# Shaping an antibody against a PIN family toxin

An arginine on a helix of the target, a putative bacterial PIN family toxin from a toxin-antitoxin system, reaches toward the glutamates of an antibody's heavy-chain CDR3 loop. Around it lies a mostly helical site that mixes charged and hydrophobic side chains. The structures and outcomes described here come from computation, so they are plausible predictions that no experiment has checked.

Target sequence: MIRFVPDTNVLASATIVKGSIPHQIIQAWLRGEAELATSPVLLQELYSVLSRPRIQKYQWMTPEEVAELFRLLTRLAILASGERRVQVIAADPADDFVLSAAVETQAHYIVSGDHHLLEVKAYQGGRIVTPGEFIEILKHRRQEG

Starting antibody Fv: VH: QVQLQQSRAELARPGASVKMSCKASGYTFKFYAMQWVKQRPGQALEWIGYISPHYGIIKNNQKFKDKATLTADKSSSTAYMQLSSLTSDDSAVYYCAREESLYDYWGQGTTLTVSS VL: DIVLTQSPAILSVTPGDSVSLSCRASQSVSFFLHWYQQRSHESPRLLITYANRLASGIPSRFSGNGSGTDFTLNINSVETEDFGMYFCQQGLGDPLTFGGGTKLEIK

Computed backbone of the complex, before any changes:
Amino acid sequence: MIRFVPDTNVLASATIVKGSIPHQIIQAWLRGEAELATSPVLLQELYSVLSRPRIQKYQWMTPEEVAELFRLLTRLAILASGERRVQVIAADPADDFVLSAAVETQAHYIVSGDHHLLEVKAYQGGRIVTPGEFIEILKHRRQEG
Amino acid sequence: QVQLQQSRAELARPGASVKMSCKASGYTFKFYAMQWVKQRPGQALEWIGYISPHYGIIKNNQKFKDKATLTADKSSSTAYMQLSSLTSDDSAVYYCAREESLYDYWGQGTTLTVSS
Amino acid sequence: DIVLTQSPAILSVTPGDSVSLSCRASQSVSFFLHWYQQRSHESPRLLITYANRLASGIPSRFSGNGSGTDFTLNINSVETEDFGMYFCQQGLGDPLTFGGGTKLEIK
């Protein structure tokens, strides 16, 4: 089973545009087509982002659907401890939390639109890909079977 | 107003099964997970499991995986829990709770007594 | 399982007193810690969510703080309706677990 760590913006974007690539990735996870991995610090960051009035203003999901998605992440995702620290991206330590979660959970992919992460390309066995690349990887894997 | 109405108290013999209900009203049932919690006198509350009618997802506490079966009927806005192979350790009050802000509305509880 | 240890087990107070109830987790639960009240013969009632967020309809005399392993529920100027049991519950670990409770009683 493919295992991936989405960054916080990928998860938040799933709540903003119905049918977007981030939304499709979340639906694939909920259908059991891939394993989502994260960490307590990443979930805390997501909770903060989802609570911002500017983000809530643009969400296609109702507040109830957003709350349900957050609860599903806390119940169903593979949780890293968040205790491992990596220092790869000096400009944005929050991106290092994504890398830490991927290493701790042995994720195959890190899914992000952030060019700082994408420029790293791969870290300790995890490939860093865009949401568009990741959804294509999932489609290709289904065809191989 | 949100209301969770649980089924009546049960008296059962060891080895039997019981099925409890939790009927929801005052909100859109499918959008909220339903939790089940066990409370024995003098002991900590125990989380039994979670059912999401919207996504059709069930997650059980491993301790209860062979004891409790969770289902939901969206057409009647009712969640169910079946307890099987009853023993005296299953005698407790069982609560359903709606998970919007984590157990923000609770049913009144169903008392189960298993007498040998 | 993550064990939540609540202290004290019993707290005897006079209405108008201010009190603090402790919940300690056996491992970090980040901010995923919630507080419930259960009055005699009633269902539990959510007081605090995510360590410090006051639940809807809960009086401002209740507050919570802490993160990681150490959490506190504060009640300023206890009222007669506040007597009963108080439980903490963690929402991070699998399974979800509750503390053993603190009984707040009149004396």

Numbering runs sequentially along each chain and follows no antibody scheme. Each mutant is made from the best design so far, the incumbent, and compared with it.

## 1. Heavy-chain Tyr50→Gly

What happens when heavy-chain Tyr50→Gly removes a ring from CDR2? The edit is predicted to diminish binding and is dropped. The tyrosine rests against target Leu72, whereas the mutant cannot be placed reliably on the target. Glycine probably leaves a gap and makes the backbone more flexible.

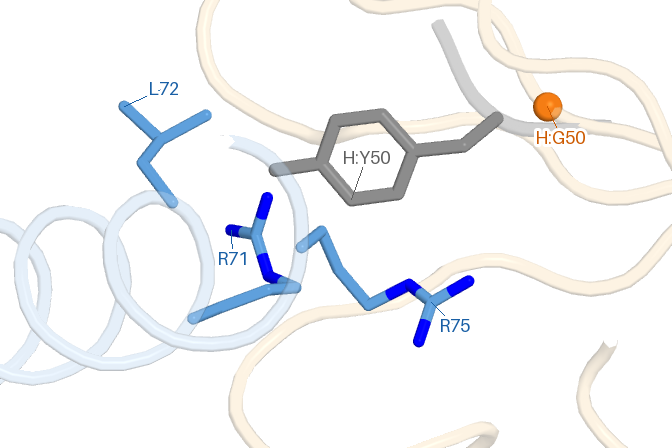
Heavy-chain Tyr50→Gly is shown with the old residue in gray, the new in orange, and target Arg71, Leu72 and Arg75 in blue. The close-ups each come from a single predicted structure, whose polar contacts are dashed; a bond that most other predictions lack is treated as absent in the text.

## 2. Heavy-chain Ser52→Asn

How does heavy-chain Ser52→Asn, a polar swap in CDR2, fare? The calculation favors it, and it becomes the incumbent. Both residues hydrogen-bond to target Glu68, while heavy-chain Tyr55 loses its contact with that glutamate. The longer amide may reach the carboxylate more comfortably, though the contacts alone do not explain the gain.

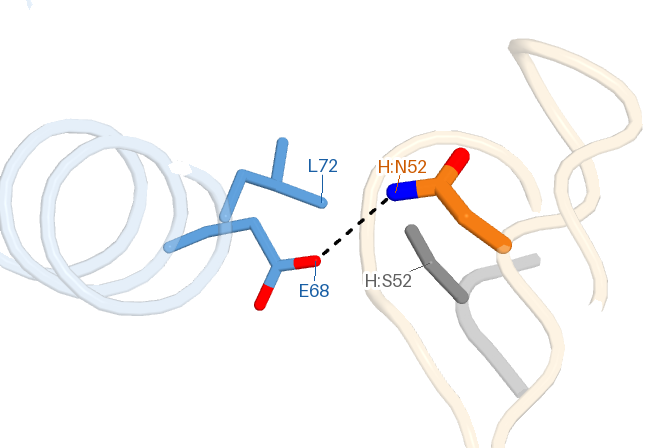
Heavy-chain Ser52→Asn appears beside target Glu68 and Leu72.

## 3. Heavy-chain Ala33→Phe

What does heavy-chain Ala33→Phe do in CDR1? Predicted binding is about unchanged, so the incumbent stays. Alanine only grazes target Glu68, while phenylalanine lies against target Leu72 and Arg75.

Light-chain Arg53 gains packing with target Tyr47, and the light-chain Gly91 backbone bonds to target Arg75. However, heavy-chain Asn52 loses its bond to target Glu68, and light-chain Phe32 leaves target Phe70. The gains and losses may cancel.

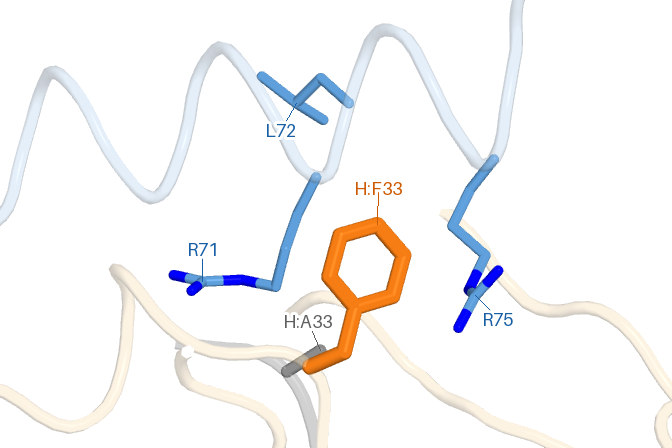
Heavy-chain Ala33→Phe is drawn with target Arg71, Leu72 and Arg75, with the old binder laid onto the new pose.

## 4. Heavy-chain Ala33→Leu

How does a branched side chain compare, in heavy-chain Ala33→Leu? This mutant is disfavored by the calculation. Leucine reaches target Arg75, and heavy-chain Phe31 and His54 gain contacts. Yet light-chain Phe31 parts from target Tyr47, and light-chain Phe32 and Tyr50 from target Phe70. That aromatic packing may be worth more than what the heavy chain gains.

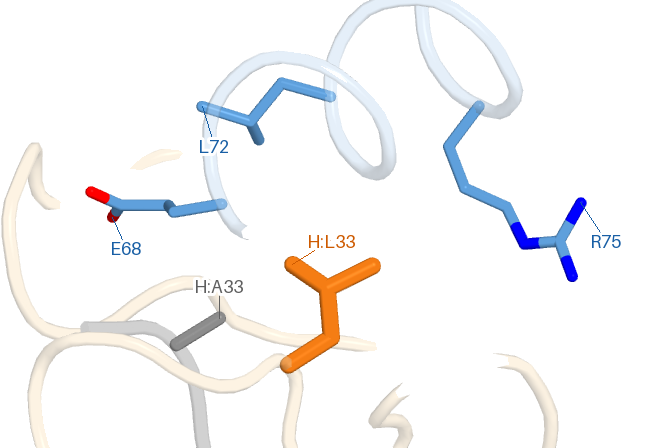
Heavy-chain Ala33→Leu is shown near target Glu68, Leu72 and Arg75.

## 5. Heavy-chain Ala33→Gln, light-chain Ser30→Asn and Gly91→Ala

What comes of combining heavy-chain Ala33→Gln with light-chain Ser30→Asn in CDR1 and Gly91→Ala in CDR3? Together they are predicted to diminish binding sharply, and none is kept. The original residues only brush the target: Ala33 at target Glu68, Ser30 at target Pro40 and Gln44, and Gly91 at target Thr74. The mutant has no dependable binding arrangement, and no single edit can be blamed.

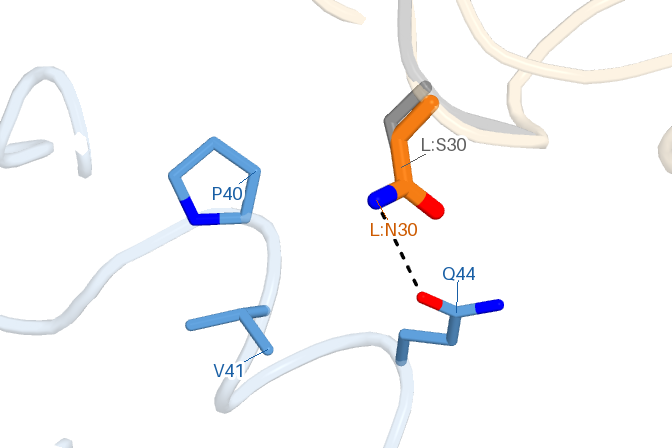
Light-chain Ser30→Asn appears with target Pro40, Val41 and Gln44.

## 6. Light-chain Tyr50→Ile

What follows when light-chain Tyr50→Ile makes a CDR2 side chain aliphatic? The calculation strongly disfavors it. Tyrosine nestles against target Tyr47 and Phe70, but with isoleucine the antibody's placement becomes uncertain. A flat ring probably fits these aromatic neighbors in a way that a branched hydrocarbon cannot.

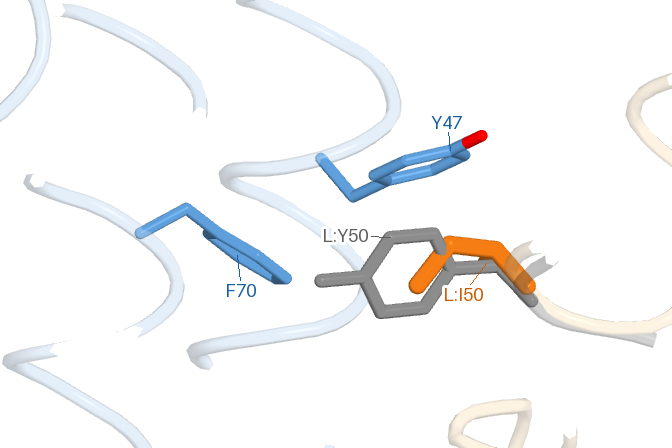
Light-chain Tyr50→Ile is laid onto the earlier design's pose beside target Tyr47 and Phe70.

## 7. Light-chain Leu96→Trp

How does the larger side chain of light-chain Leu96→Trp suit CDR3? It is predicted to diminish binding greatly, so leucine stays. Both residues sit against target Arg75, leaving the drop unexplained by contacts. The indole may crowd a position that usually lies where the heavy and light chains meet.

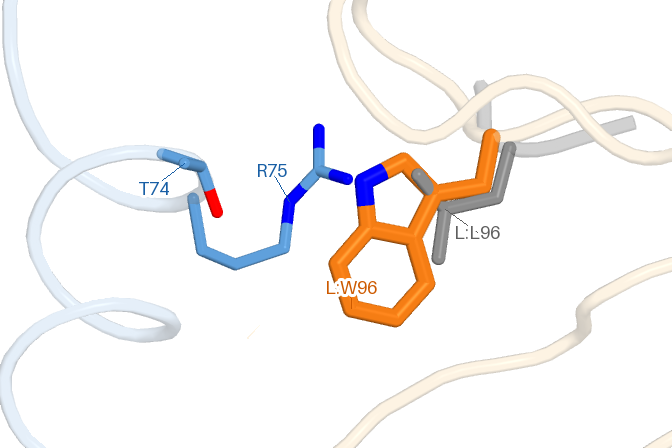
Light-chain Leu96→Trp is drawn next to target Thr74 and Arg75.

## 8. Heavy-chain Tyr103→Leu

What is the effect of heavy-chain Tyr103→Leu in CDR3? The mutant is heavily disfavored by the calculation. Tyrosine only skims target Glu64, and leucine makes no lasting target contact.

Heavy-chain Phe31, Tyr32 and His54 gain contacts, but heavy-chain Glu99 loses its backbone hydrogen bond to target Arg71 and its salt bridge to target Arg75. A ring at position 103 may therefore help hold the loop in shape.

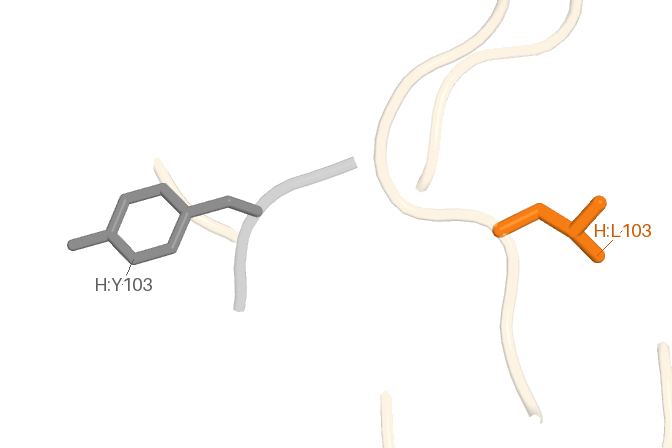
Heavy-chain Tyr103→Leu is shown with the old binder laid onto the new pose and no target residue close enough to draw.

## 9. Heavy-chain Gln35→Val and Ile57→Trp, light-chain Phe31→Asp

How do heavy-chain Gln35→Val in CDR1, heavy-chain Ile57→Trp in CDR2 and light-chain Phe31→Asp in CDR1 act together? They are predicted to diminish binding severely, and no trustworthy complex emerges. In the incumbent, Gln35 grazes target Arg75, Ile57 meets target Leu76, and Phe31 covers target Gln44 and Tyr47. Trading that ring for a charge is a plausible cost, but the edits cannot be separated here.

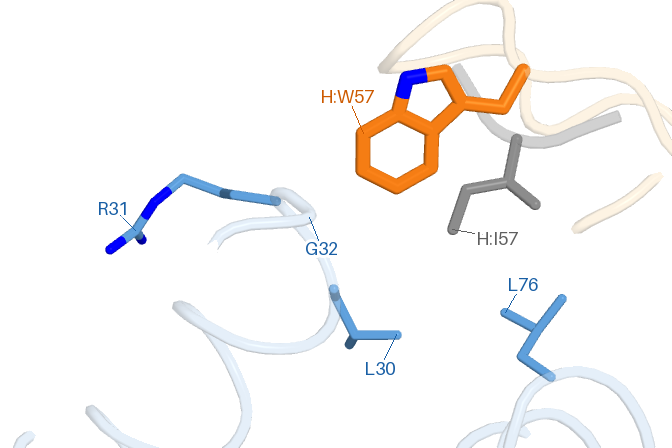
Heavy-chain Ile57→Trp is laid onto the earlier design's pose near target Leu30, Arg31, Gly32 and Leu76.

## 10. Light-chain Gly91→Val

What happens when light-chain Gly91→Val adds a side chain to CDR3? The edit is predicted to boost binding and joins heavy-chain Asn52 in the incumbent. Glycine lightly touches target Thr74, and valine brushes both it and target Arg75. Such faint contacts explain little, though valine may fill spare room or stiffen the loop.

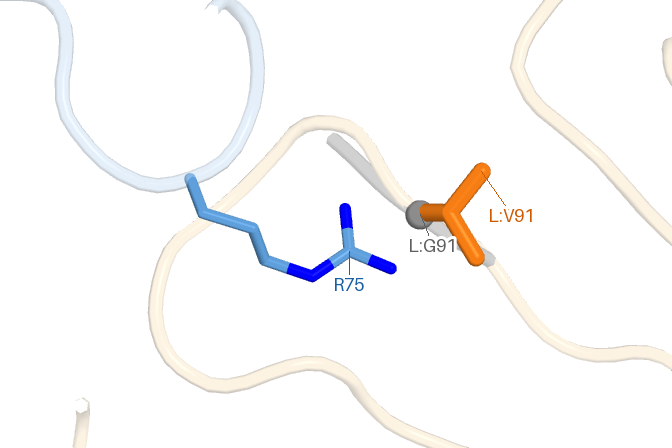
Light-chain Gly91→Val appears beside target Arg75.

## 11. Light-chain Arg53→Asn

Does removing a CDR2 charge with light-chain Arg53→Asn matter? The calculation is essentially indifferent, and arginine stays. Asparagine keeps the hydrogen bond to target Tyr47, suggesting that the positive charge is dispensable.

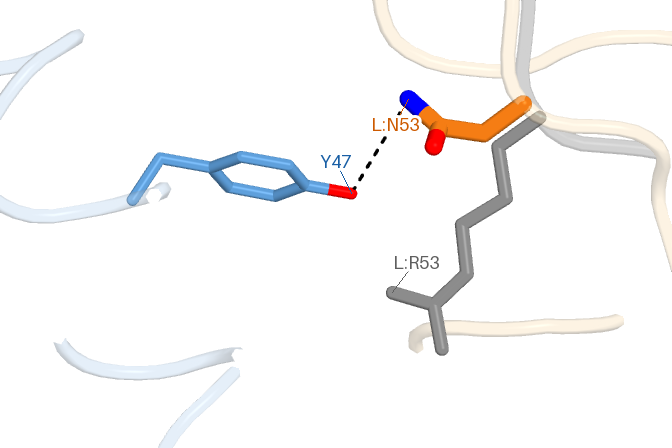
Light-chain Arg53→Asn is shown with target Tyr47.

## 12. Light-chain Phe31→Lys

How does light-chain Phe31→Lys fare? It is strongly disfavored by the calculation. Phenylalanine lies across target Gln44 and Tyr47, while the lysine mutant finds no convincing position on the target. A flexible, charged chain probably replaces that broad surface poorly, which also fits the earlier mutant containing aspartate here.

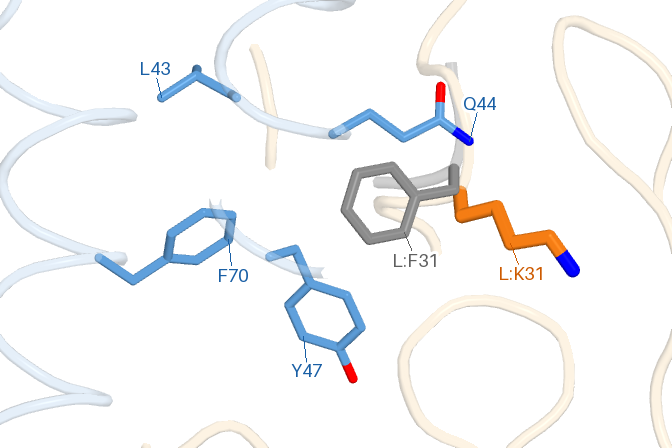
Light-chain Phe31→Lys is laid onto the earlier design's pose with target Leu43, Gln44, Tyr47 and Phe70.

## 13. Light-chain Tyr50→Glu

What does an acid bring, in light-chain Tyr50→Glu? It is predicted to diminish binding steeply. The ring that meets target Tyr47 and Phe70 is gone, and the modelled complex becomes unreliable. Since isoleucine also fares badly, the lost ring is a likelier common cause than charge.

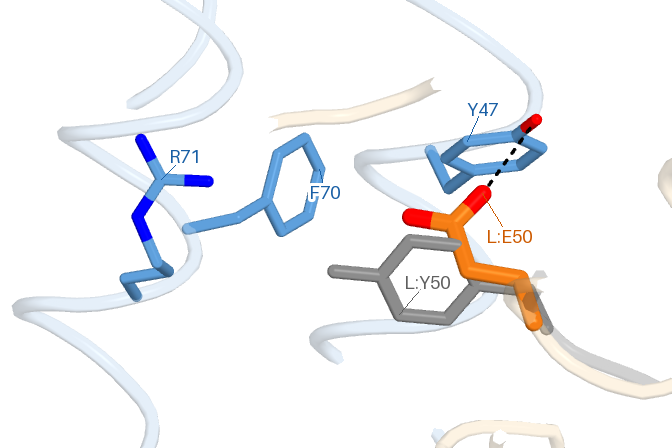
Light-chain Tyr50→Glu is drawn near target Tyr47, Phe70 and Arg71.

## 14. Light-chain Arg53→Val

What about a small nonpolar residue, as in light-chain Arg53→Val? The calculation disfavors it by a wide margin. Valine scarcely reaches target Tyr47, and its side chain cannot form a hydrogen bond. Arginine and asparagine both make that bond, so it is probably what this position contributes.

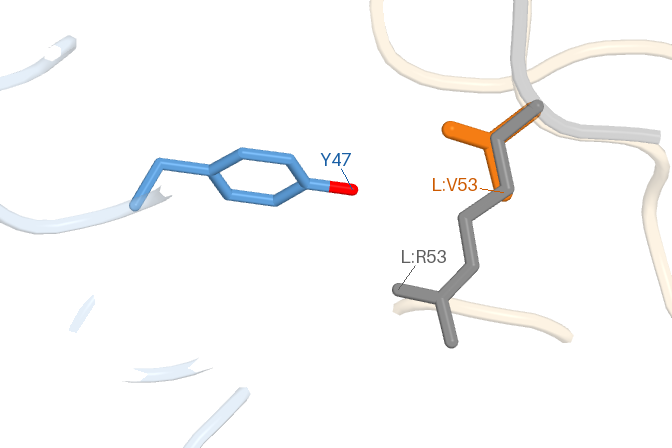
Light-chain Arg53→Val appears next to target Tyr47.

## 15. Heavy-chain Ala33→Phe with light-chain Val91 present

How does heavy-chain Ala33→Phe behave in the current incumbent? This time it is predicted to boost binding and is carried forward. Where alanine grazes target Glu68, phenylalanine bonds to it through the backbone and presses against target Arg71, Leu72 and Arg75. Light-chain Phe31 also reaches target Phe70, although heavy-chain Asn52 loses its bond to target Glu68 and heavy-chain Glu99 its salt bridge to target Arg71.

Only light-chain Val91 distinguishes this mutant from the third, so the ring's value appears to depend on it.

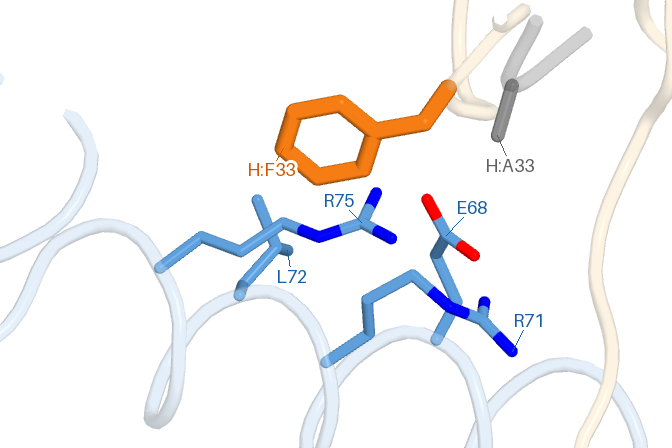
Heavy-chain Ala33→Phe is shown among target Glu68, Arg71, Leu72 and Arg75.

## 16. Heavy-chain Tyr103→His, light-chain Ser30→Phe and Leu96→Gln

What results from heavy-chain Tyr103→His together with light-chain Ser30→Phe and Leu96→Gln? The calculation favors the set, and all are kept. Light-chain Phe30 settles on target Pro40 and Val41, where serine only skims target Pro40 and Gln44. Heavy-chain His103 gives up tyrosine's faint touch on target Glu64 but retains a ring. Light-chain Gln96 just brushes target Arg75, as leucine does by now. The new hydrophobic contact is a plausible source of the gain, but no mutant isolates it.

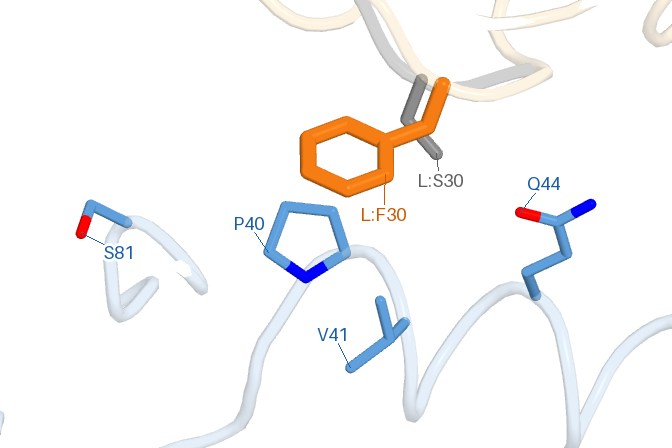
Light-chain Ser30→Phe is drawn with target Pro40, Val41, Gln44 and Ser81.

## The resulting design

The sixteenth mutant is the best overall and is predicted to bind far better than the start. It carries heavy-chain Ala33→Phe, Ser52→Asn and Tyr103→His, with light-chain Ser30→Phe, Gly91→Val and Leu96→Gln.

Final antibody Fv: VH: QVQLQQSRAELARPGASVKMSCKASGYTFKFYFMQWVKQRPGQALEWIGYINPHYGIIKNNQKFKDKATLTADKSSSTAYMQLSSLTSDDSAVYYCAREESLHDYWGQGTTLTVSS VL: DIVLTQSPAILSVTPGDSVSLSCRASQSVFFFLHWYQQRSHESPRLLITYANRLASGIPSRFSGNGSGTDFTLNINSVETEDFGMYFCQQVLGDPQTFGGGTKLEIK

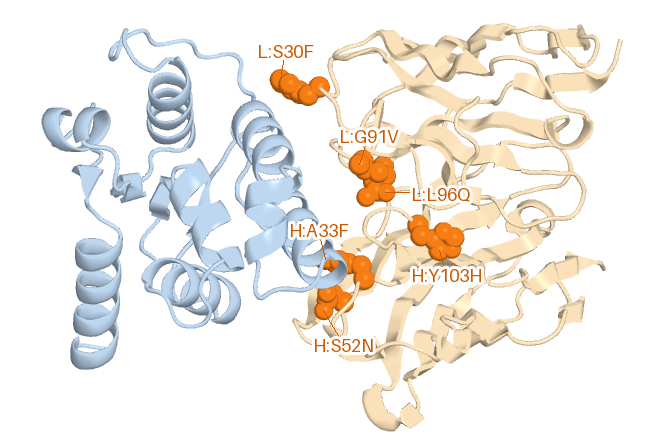
The whole final complex shows the target in pale blue, the binder in pale orange, and side chains that differ from the start as orange spheres.

## What this target wants from a binder

The predictions favor aromatic rings over target Tyr47 and Phe70, supplied by light-chain Phe31, Phe32 and Tyr50. Beside them, light-chain position 53 needs a hydrogen-bonding side chain such as arginine or asparagine. Light-chain Phe30 and Leu92 extend the hydrophobic surface to target Pro40.

In the favored design, heavy-chain Glu99 forms salt bridges with target Arg71 and Arg75. Heavy-chain Phe33 lies against both arginines, an advantage seen once light-chain Val91 is present. Heavy-chain Tyr50, Tyr55 and Ile57 add aromatic and aliphatic cover for target Leu30, Leu72, Arg75 and Leu76.

The predictions argue against charge at light-chain position 31, losing the ring at position 50 of either chain, valine at light-chain 53, tryptophan at light-chain 96, and leucine at heavy-chain 33 or 103. Overall, they favor preserving the aromatic patch and the acid facing the target's arginines while adding hydrophobic bulk selectively around them.